Client: The target is a cupin type-2 domain-containing protein from Actinomycetes.

Target sequence: MTEKTTLAPVIRRAGEGEKRWFFGGGVFTWKLGSADEEISLIEIDMVEGKWTPVHTHPVSESMWVLDGQIRYRINDDEHELGAGDFVMVPPGVPHAFLVTSGTAKVLGIQPTCECEPFYLGASEPFEGSACIVDFTRIARSAEENGGIEIVGPPPF

Starting binder: QKKSRLRLLMFPTPDGGITVVFVSKGRIFRLDFDEDGDLIDVVDDDDDDDFDDDDEELIEKLAEVVKENAGDDSREVYKKLWEVVEEAQ

This is the structural model for those sequences.
């Protein structure tokens, strides 16, 4: 018996998709990956000065810069990325970034939905005007769901 | 052997303070600091009274770093906090 996976067509307009607050005011808008979908596509809005420590993921993570500028470190190499630029970080490869523009918008791409439990546990529904972030939620989700590991301080 | 995935997080708060989150021996601690760098609250995820002496010492060292560096760039403060966490075993 041969069985093919059939996904329904999806159209999402600018700004459409499930939204959640993440990491002290960042907004994730899911274009794909909120269900049993094969790929994760998350539009990410970031505030001025957003930075990360050095971290890894268990899956490949790509970032397509849609607007703004991001300083990006991969292992020991540093790059400045602007609108239209693309980066892919393989599983387990240390990386970090810093938003160097006023704000930035990127499309985050993962070829599987393996990390979605972490993202959902580490975020809160977007409803309402208040950004309510329980920062222990992030640590708790990582301990429970995996999906991320911090391996060093920010490199900038 | 038991490595926390995140170990140390730091976030600015709207009132000009910061929140530091660290994980020690499977427990998640939240330390809240005001805009002057003074520690104003300590919460763990179990809400029980059993603080390890090593964890109390770590909290004191982290609080000292935050106080001494109040007003400094958040990334530089995080780097110093990271050094404290790395040295604690």
């Amino acid at each position: 018996m041969t069985e093919k996976t059939t996904l329904a067509p999806v159209i999402r307009r600018a700004g459409e998709g499930e939204k959640r607050w993440f990491f002290g005011g960042g907004v994730f808008t899911w274009k794909l990956g909120s269900a049993d979908e094969e790929i994760s596509l998350i539009e990410i809005d970031m505030v001025e000065g957003k930075w990360t420590p050095v971290h890894t993921h268990p899956v490949s993570e790509s970032m397509w810069v849609l607007d703004g500028q991001i300083r990006y470190r991969i292992n020991d190499d540093e790059h400045e990325l602007g609108a239209g630029d693309f980066v892919m970080v393989p599983p387990g490869v240390p990386h970090a970034f810093l938003v160097t523009s006023g704000t930035a918008k990127v499309l985050g791409i993962q070829p599987t939905c393996e990390c979605e439990p972490f993202y959902l546990g580490a975020s809160e529904p977007f409803e309402g005007s208040a950004c309510i972030v329980d920062f222990t939620r992030i640590a708790r989700s990582a301990e429970e769901n995996g999906g991320i590991e911090i391996v060093g301080p920010p490199p900038f | 052997q038991k490595k926390s995935r995140l170990r140390l997080l730091m976030f600015p708060t709207p009132d000009g303070g910061i929140t530091v989150v660290f994980v020690s021996k499977g427990r998640i601690f939240r330390l809240d600091f005001d805009e002057d760098g003074d520690l104003i609250d300590v919460v763990d995820d179990d809400d029980d009274d059993d603080f390890d002496d090593d964890d109390e010492e770590l909290i004191e060292k982290l609080a000292e770093v935050v106080k001494e560096n109040a007003g400094d760039d958040s990334r530089e403060v995080y780097k110093k906090l990271w050094e404290v966490v790395e040295e604690a075993q």

Consultant: Every structure and binding outcome discussed here comes from computation, with nothing measured.

Client: Take R5T+Y78P+K79E. Binder R5 hydrogen-bonds to the target backbone at A142, while helix residues Y78 and K79 lie against target P154, with Y78 also reaching W51, P53 and P153. Keep this variant or drop it?

Consultant: Drop it; predicted binding suffers badly, and no reliable bound arrangement emerges. Proline may disrupt the helix while removing a ring suited to the target's prolines, but the three mutations can't be judged separately.

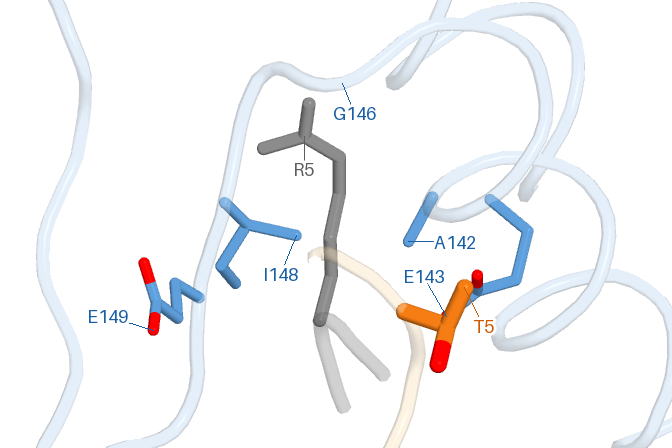
R5T overlaid on the parent's pose near target A142, E143 and G146, with the old side chain gray, the new one orange and target residues blue. Each close-up shows one of several predicted models, with close polar atoms joined by dashes; the text goes by what most predictions agree on, which may be fewer bonds.

Client: Binder S4 hydrogen-bonds to target E143, F11 nestles against target F23, F135 and I138, and Y78 covers the proline patch. True or false: S4N+F11W+Y78R would favor binding.

Consultant: False; it is predicted to disfavor binding strongly, leaving the binder's placement uncertain. A charged arginine plausibly substitutes poorly for tyrosine on that nonpolar patch, though the other mutations may contribute.

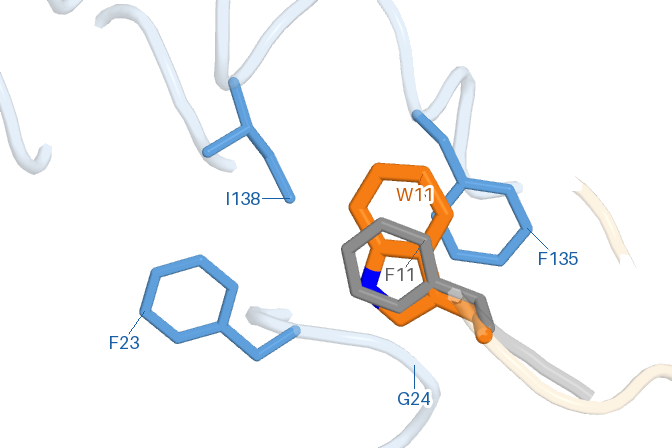
F11W overlaid on the parent's pose beside target F23, F135 and I138.

Client: Is R5P+L9K+R75D a better binder than the parent sequence? Besides R5, it changes binder L9, which touches target I138 and A139, and R75, which rests on target W51, L98 and P154 and hydrogen-bonds to the F156 backbone.

Consultant: No, it's predicted to be far poorer, with no dependable docking. Each mutation is suspect: proline lacks a backbone hydrogen-bond donor, lysine brings charge to a hydrophobic spot, and aspartate loses arginine's reach and reverses its charge.

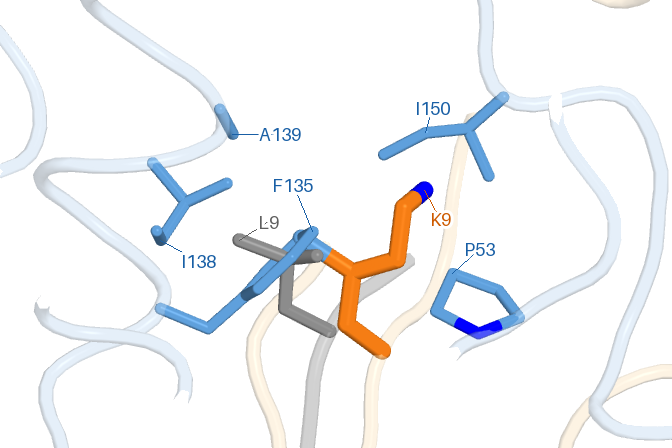
L9K shown with target F135, I138, A139 and I150.

Client: Binder L6 sits among target I138, A139, A142, I148 and I150, and I28 meets target T136, A139 and R140. R75 lies along the target's W51. Does L6Y+I28T+R75Y hold on as well as before?

Consultant: No, its predicted hold is much weaker, and no convincing complex forms. Tyrosine might crowd position 6, and threonine offers less nonpolar surface at 28, but the cause is unresolved.

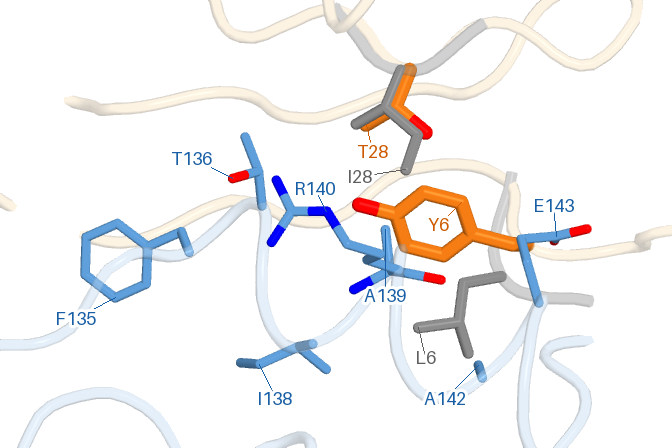
L6Y+I28T overlaid on the parent's pose around target T136, A139, R140 and A142.

Client: Binder V23 only grazes target A139, I28 leans on the same target helix, and Y78 covers the prolines. True or false: V23L+I28V+Y78E would cost some binding.

Consultant: True; the predicted loss is large, again without a trustworthy pose. The first two mutations are conservative, so I suspect the glutamate. Proline, arginine and glutamate at 78 all accompany heavy losses, although never alone.

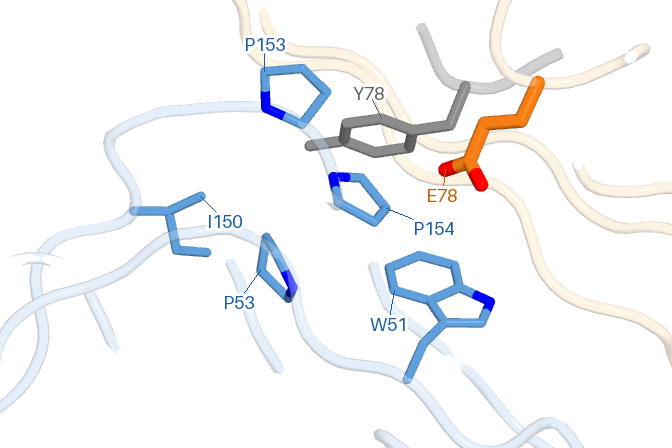
Y78E shown with target W51, P53, P153 and P154.

Client: Binder S74 hydrogen-bonds to target W51. Would you keep S74V or drop it?

Consultant: Either way; predicted binding barely shifts, so the parent sequence stays. Valine has no hydroxyl and only brushes W51, suggesting that the hydrogen bond is dispensable. Elsewhere, binder L9 gains target I150, while R5 and L6 lose packing against A142.

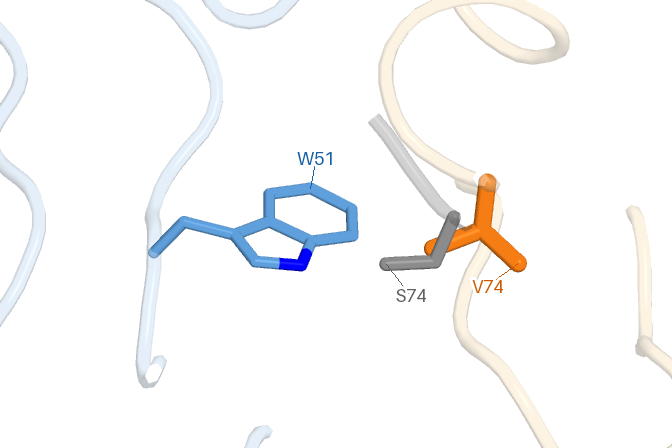
S74V beside target W51.

Client: Binder L81, in the same helix as Y78, has no steady target contact. True or false: L81A would favor binding.

Consultant: True; predicted binding improves, and this becomes the parent sequence. A81 makes no steady contact either. However, binder L9 gains target F135 and I150, and F11 trades F23 for V133, while R5 and L6 lose some packing. The smaller side chain may let the binder settle differently, an indirect effect the contacts don't fully explain.

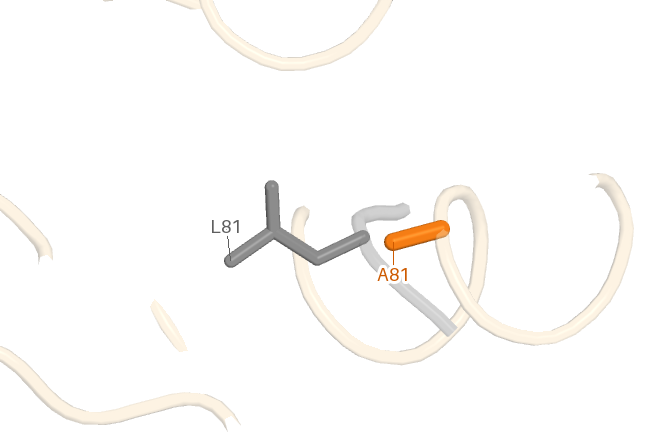
L81A, with no target residue close enough to draw.

Client: Binder L6 now touches target A139, A142 and I150, M10 skims W51 and F135, and K79 rests on P153. Is L6V+M10V+K79R a better binder than the parent sequence?

Consultant: Yes, it's predicted to be better, and all three mutations carry forward. V6 retains packing only on A139 but adds a backbone hydrogen bond to target E143. V10 remains peripheral. R79 keeps P153 and hydrogen-bonds to the target backbone at P154 and F156, while binder R75 regains its bond to F156. Arginine's branched tip suits exposed backbone oxygens, which may help, though no mutation is isolated.

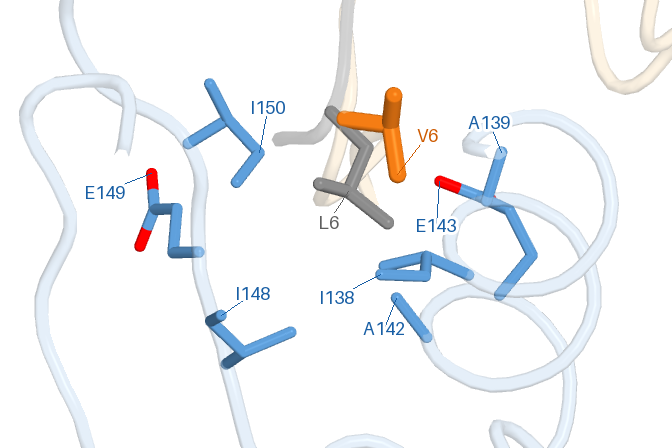
L6V shown with target A139, A142, E143 and I150.

Client: Binder F11 lies against target V133, D134 and F135. Does the F11H variant still hold on as well?

Consultant: Yes, about as well in the prediction, and the parent sequence stands. Histidine keeps those neighbors and adds a hydrogen bond to the F135 backbone. Binder L9, V21 and I28 also gain packing. A smaller, polar ring seems adequate here, but extra contacts needn't bring a gain.

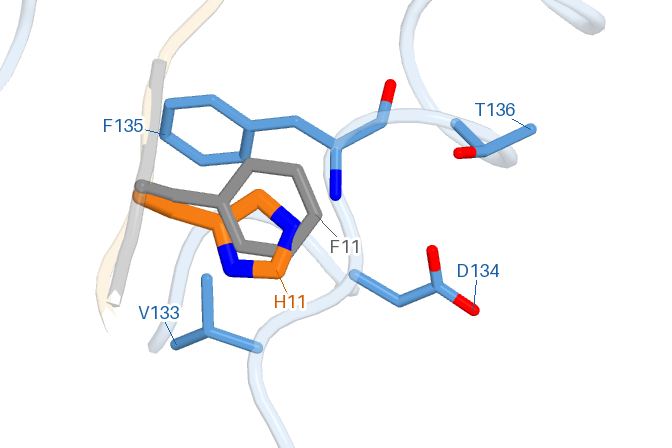
F11H beside target V133, D134, F135 and T136.

Client: Binder R30 forms a salt bridge with target D134 and a hydrogen bond with T136. True or false: R30K would cost some binding.

Consultant: False; predicted binding is retained, and the parent sequence keeps R30. Lysine loses both interactions, only just reaching T136, and binder I28 slips off target E143. The salt bridge apparently adds little, perhaps because water competes for those charges.

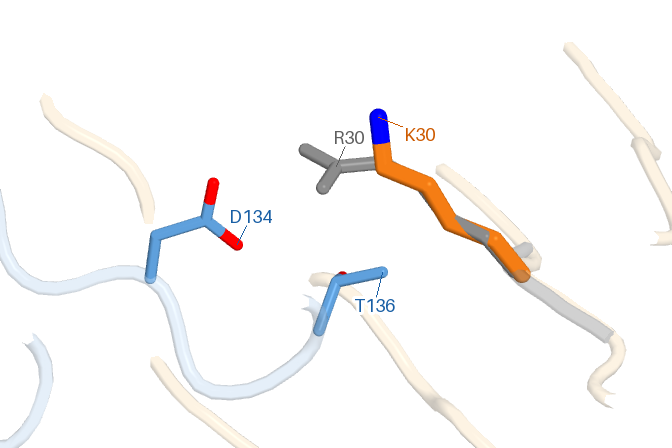
R30K near target D134 and T136.

Client: Binder loop residues D48 and D52 and helix residue E68 have no lasting target contact. Keep D48P+D52S+E68A or drop it?

Consultant: Either way; predicted binding is about level, so it isn't carried forward. The replacements also stay clear of the target. Binder D45 gains a salt bridge with target R140, without evident benefit. These three acidic side chains seem unimportant for recognition.

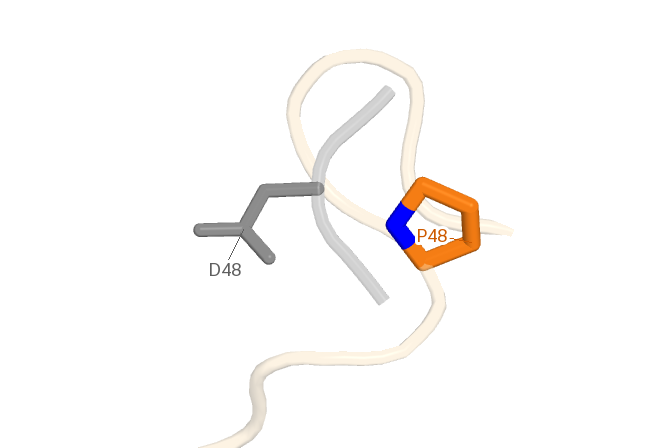
D48P with the old binder overlaid on the new pose and no target residue near enough to draw.

Client: Back to binder R30, the partner of target D134 and T136. True or false: R30D would favor binding.

Consultant: False; predicted binding is essentially unaffected, and the parent sequence remains. Aspartate hydrogen-bonds to T136 but loses the salt bridge. With both lysine and a charge reversal tolerated, this position probably contributes little.

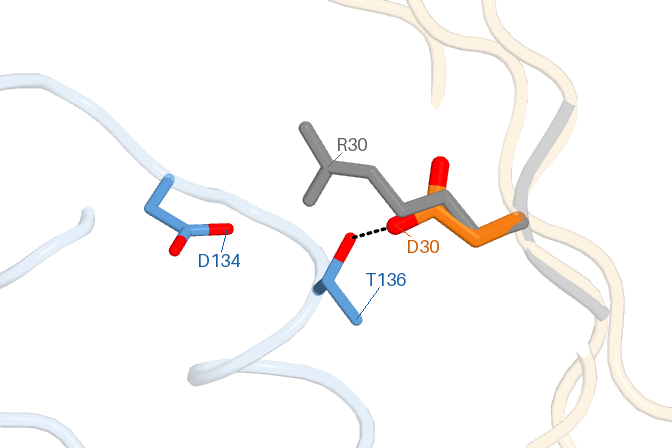
R30D near target D134 and T136.

Client: Binder R7 lightly touches target I150, while I40 and E76 have no steady contact. Is R7F+I40V+E76K a better binder than the parent sequence?

Consultant: No, it's predicted to be poorer, and is set aside. F7 settles against target A139, A142 and I150, and V40 and K76 stay off the target. But binder V6 loses A139 and its backbone bond to E143, and R5 loses its backbone pairing with I150. The ring may displace the loop, gaining packing at the expense of hydrogen bonds, though the other mutations could matter.

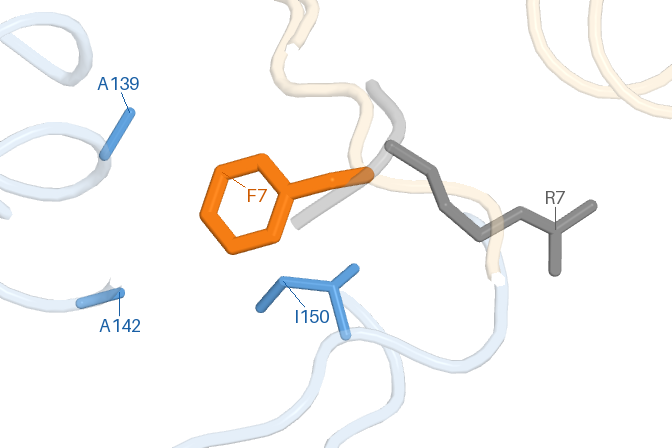
R7F shown with target A139, A142 and I150.

Client: Q1, at the binder's tip, makes no regular target contact. Does Q1S hold on as well as before?

Consultant: Yes, just as well by prediction, leaving the parent sequence unchanged. Serine doesn't engage the target either, as one might expect for a polar swap at a free end.

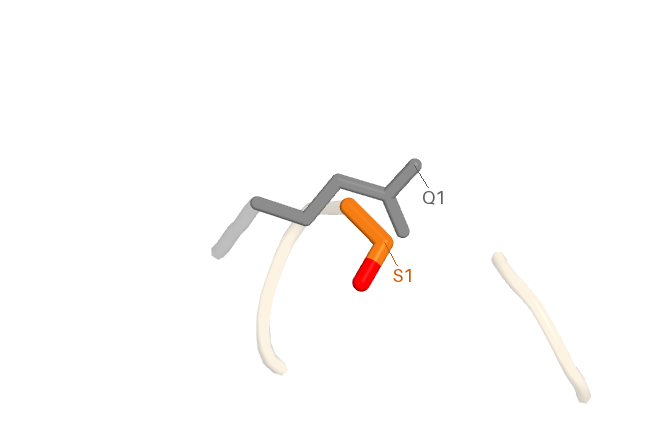
Q1S, with no target residue close enough to draw.

Client: Binder V10 skims target W51 and F135, I28 meets R140 and E143, and W82 spans I150, V151, G152 and P153. True or false: V10E+I28D+W82Y would cost some binding.

Consultant: True; predicted binding falls sharply, with no reliable placement, so it is dropped. Aspartate could repel target E143, glutamate adds charge near aromatic rings, and tyrosine covers less surface than tryptophan. Any or all may be responsible.

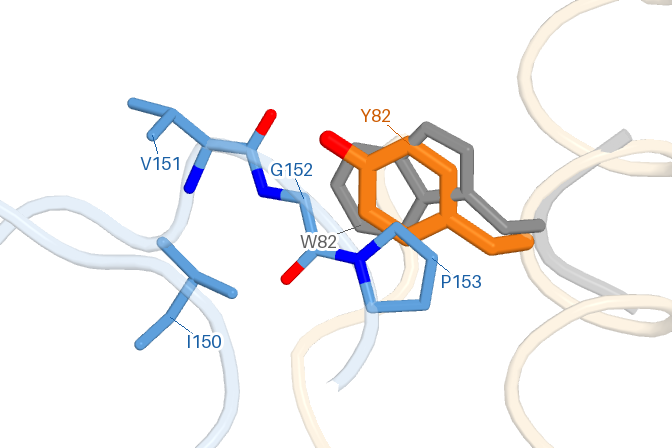
W82Y overlaid on the parent's pose beside target I150, V151, G152 and P153.

Client: Binder V10 is peripheral, F11 touches target V133 through F135, and R75 lies on W51, P154 and F156, hydrogen-bonding to the F156 backbone. Keep V10Q+F11W+R75F or drop it?

Consultant: Drop it; predicted binding suffers. Q10 remains peripheral, and W11 keeps its neighbors while adding a hydrogen bond to the target's V133 backbone. F75 preserves the packing but cannot supply arginine's hydrogen bond. Binder R5 and V6 also lose their backbone bonds to I150 and E143, and Y78 loses P53. These losses plausibly outweigh the additions, though no single mutation can be blamed.

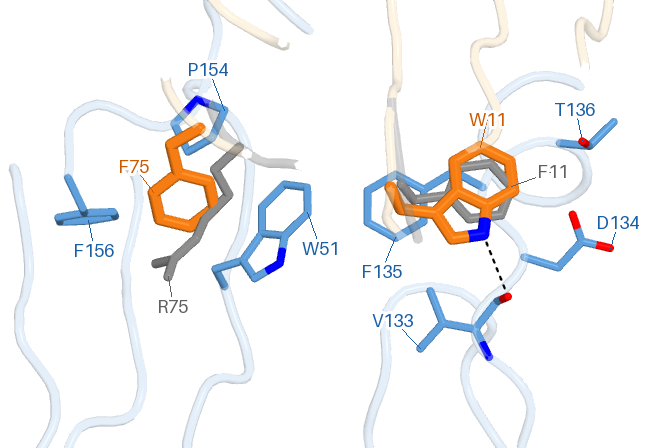
F11W+R75F shown with target W51, V133, F135, P154 and F156.

Client: Which design comes out best overall?

Consultant: The one carrying L6V+M10V+K79R+L81A. It is predicted to bind far better than the starting design, with a confidently modelled interface.

Final binder: QKKSRVRLLVFPTPDGGITVVFVSKGRIFRLDFDEDGDLIDVVDDDDDDDFDDDDEELIEKLAEVVKENAGDDSREVYRKAWEVVEEAQ

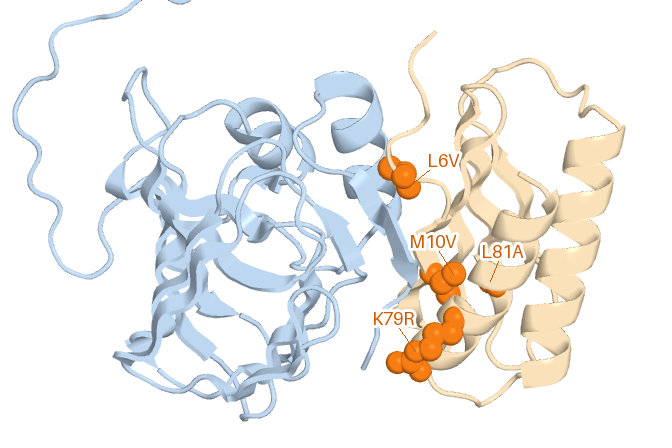
The whole final complex, with the target pale blue, the binder pale orange and side chains that differ from the start as orange spheres.

Client: What does this target want from a binder?

Consultant: The predictions favor covering two regions. Against target W51, P53 and the tail from I150 to F156, they favor broad aromatic rings at binder 78 and 82, with arginines at 75 and 79 that both pack and donate hydrogen bonds to the target backbone.

Around the target helix from F135 to E143, they favor nonpolar side chains at binder 6, 9, 21, 23 and 28, and a ring at 11, where histidine serves as well as phenylalanine. The loop at 5 and 6 appears to need its backbone bonds to target E143 and I150. Alanine is favored over leucine at 81, apparently indirectly, while positions 1, 30, 48, 52, 68 and 74 tolerate the changes tried.

The predictions argue against charge at 9, 28 or 78, proline at 5 or 78, replacing R75, and bulk at 6 or 7 that could dislodge the loop. Those warnings all come from combined mutations, so each is an inference about its position.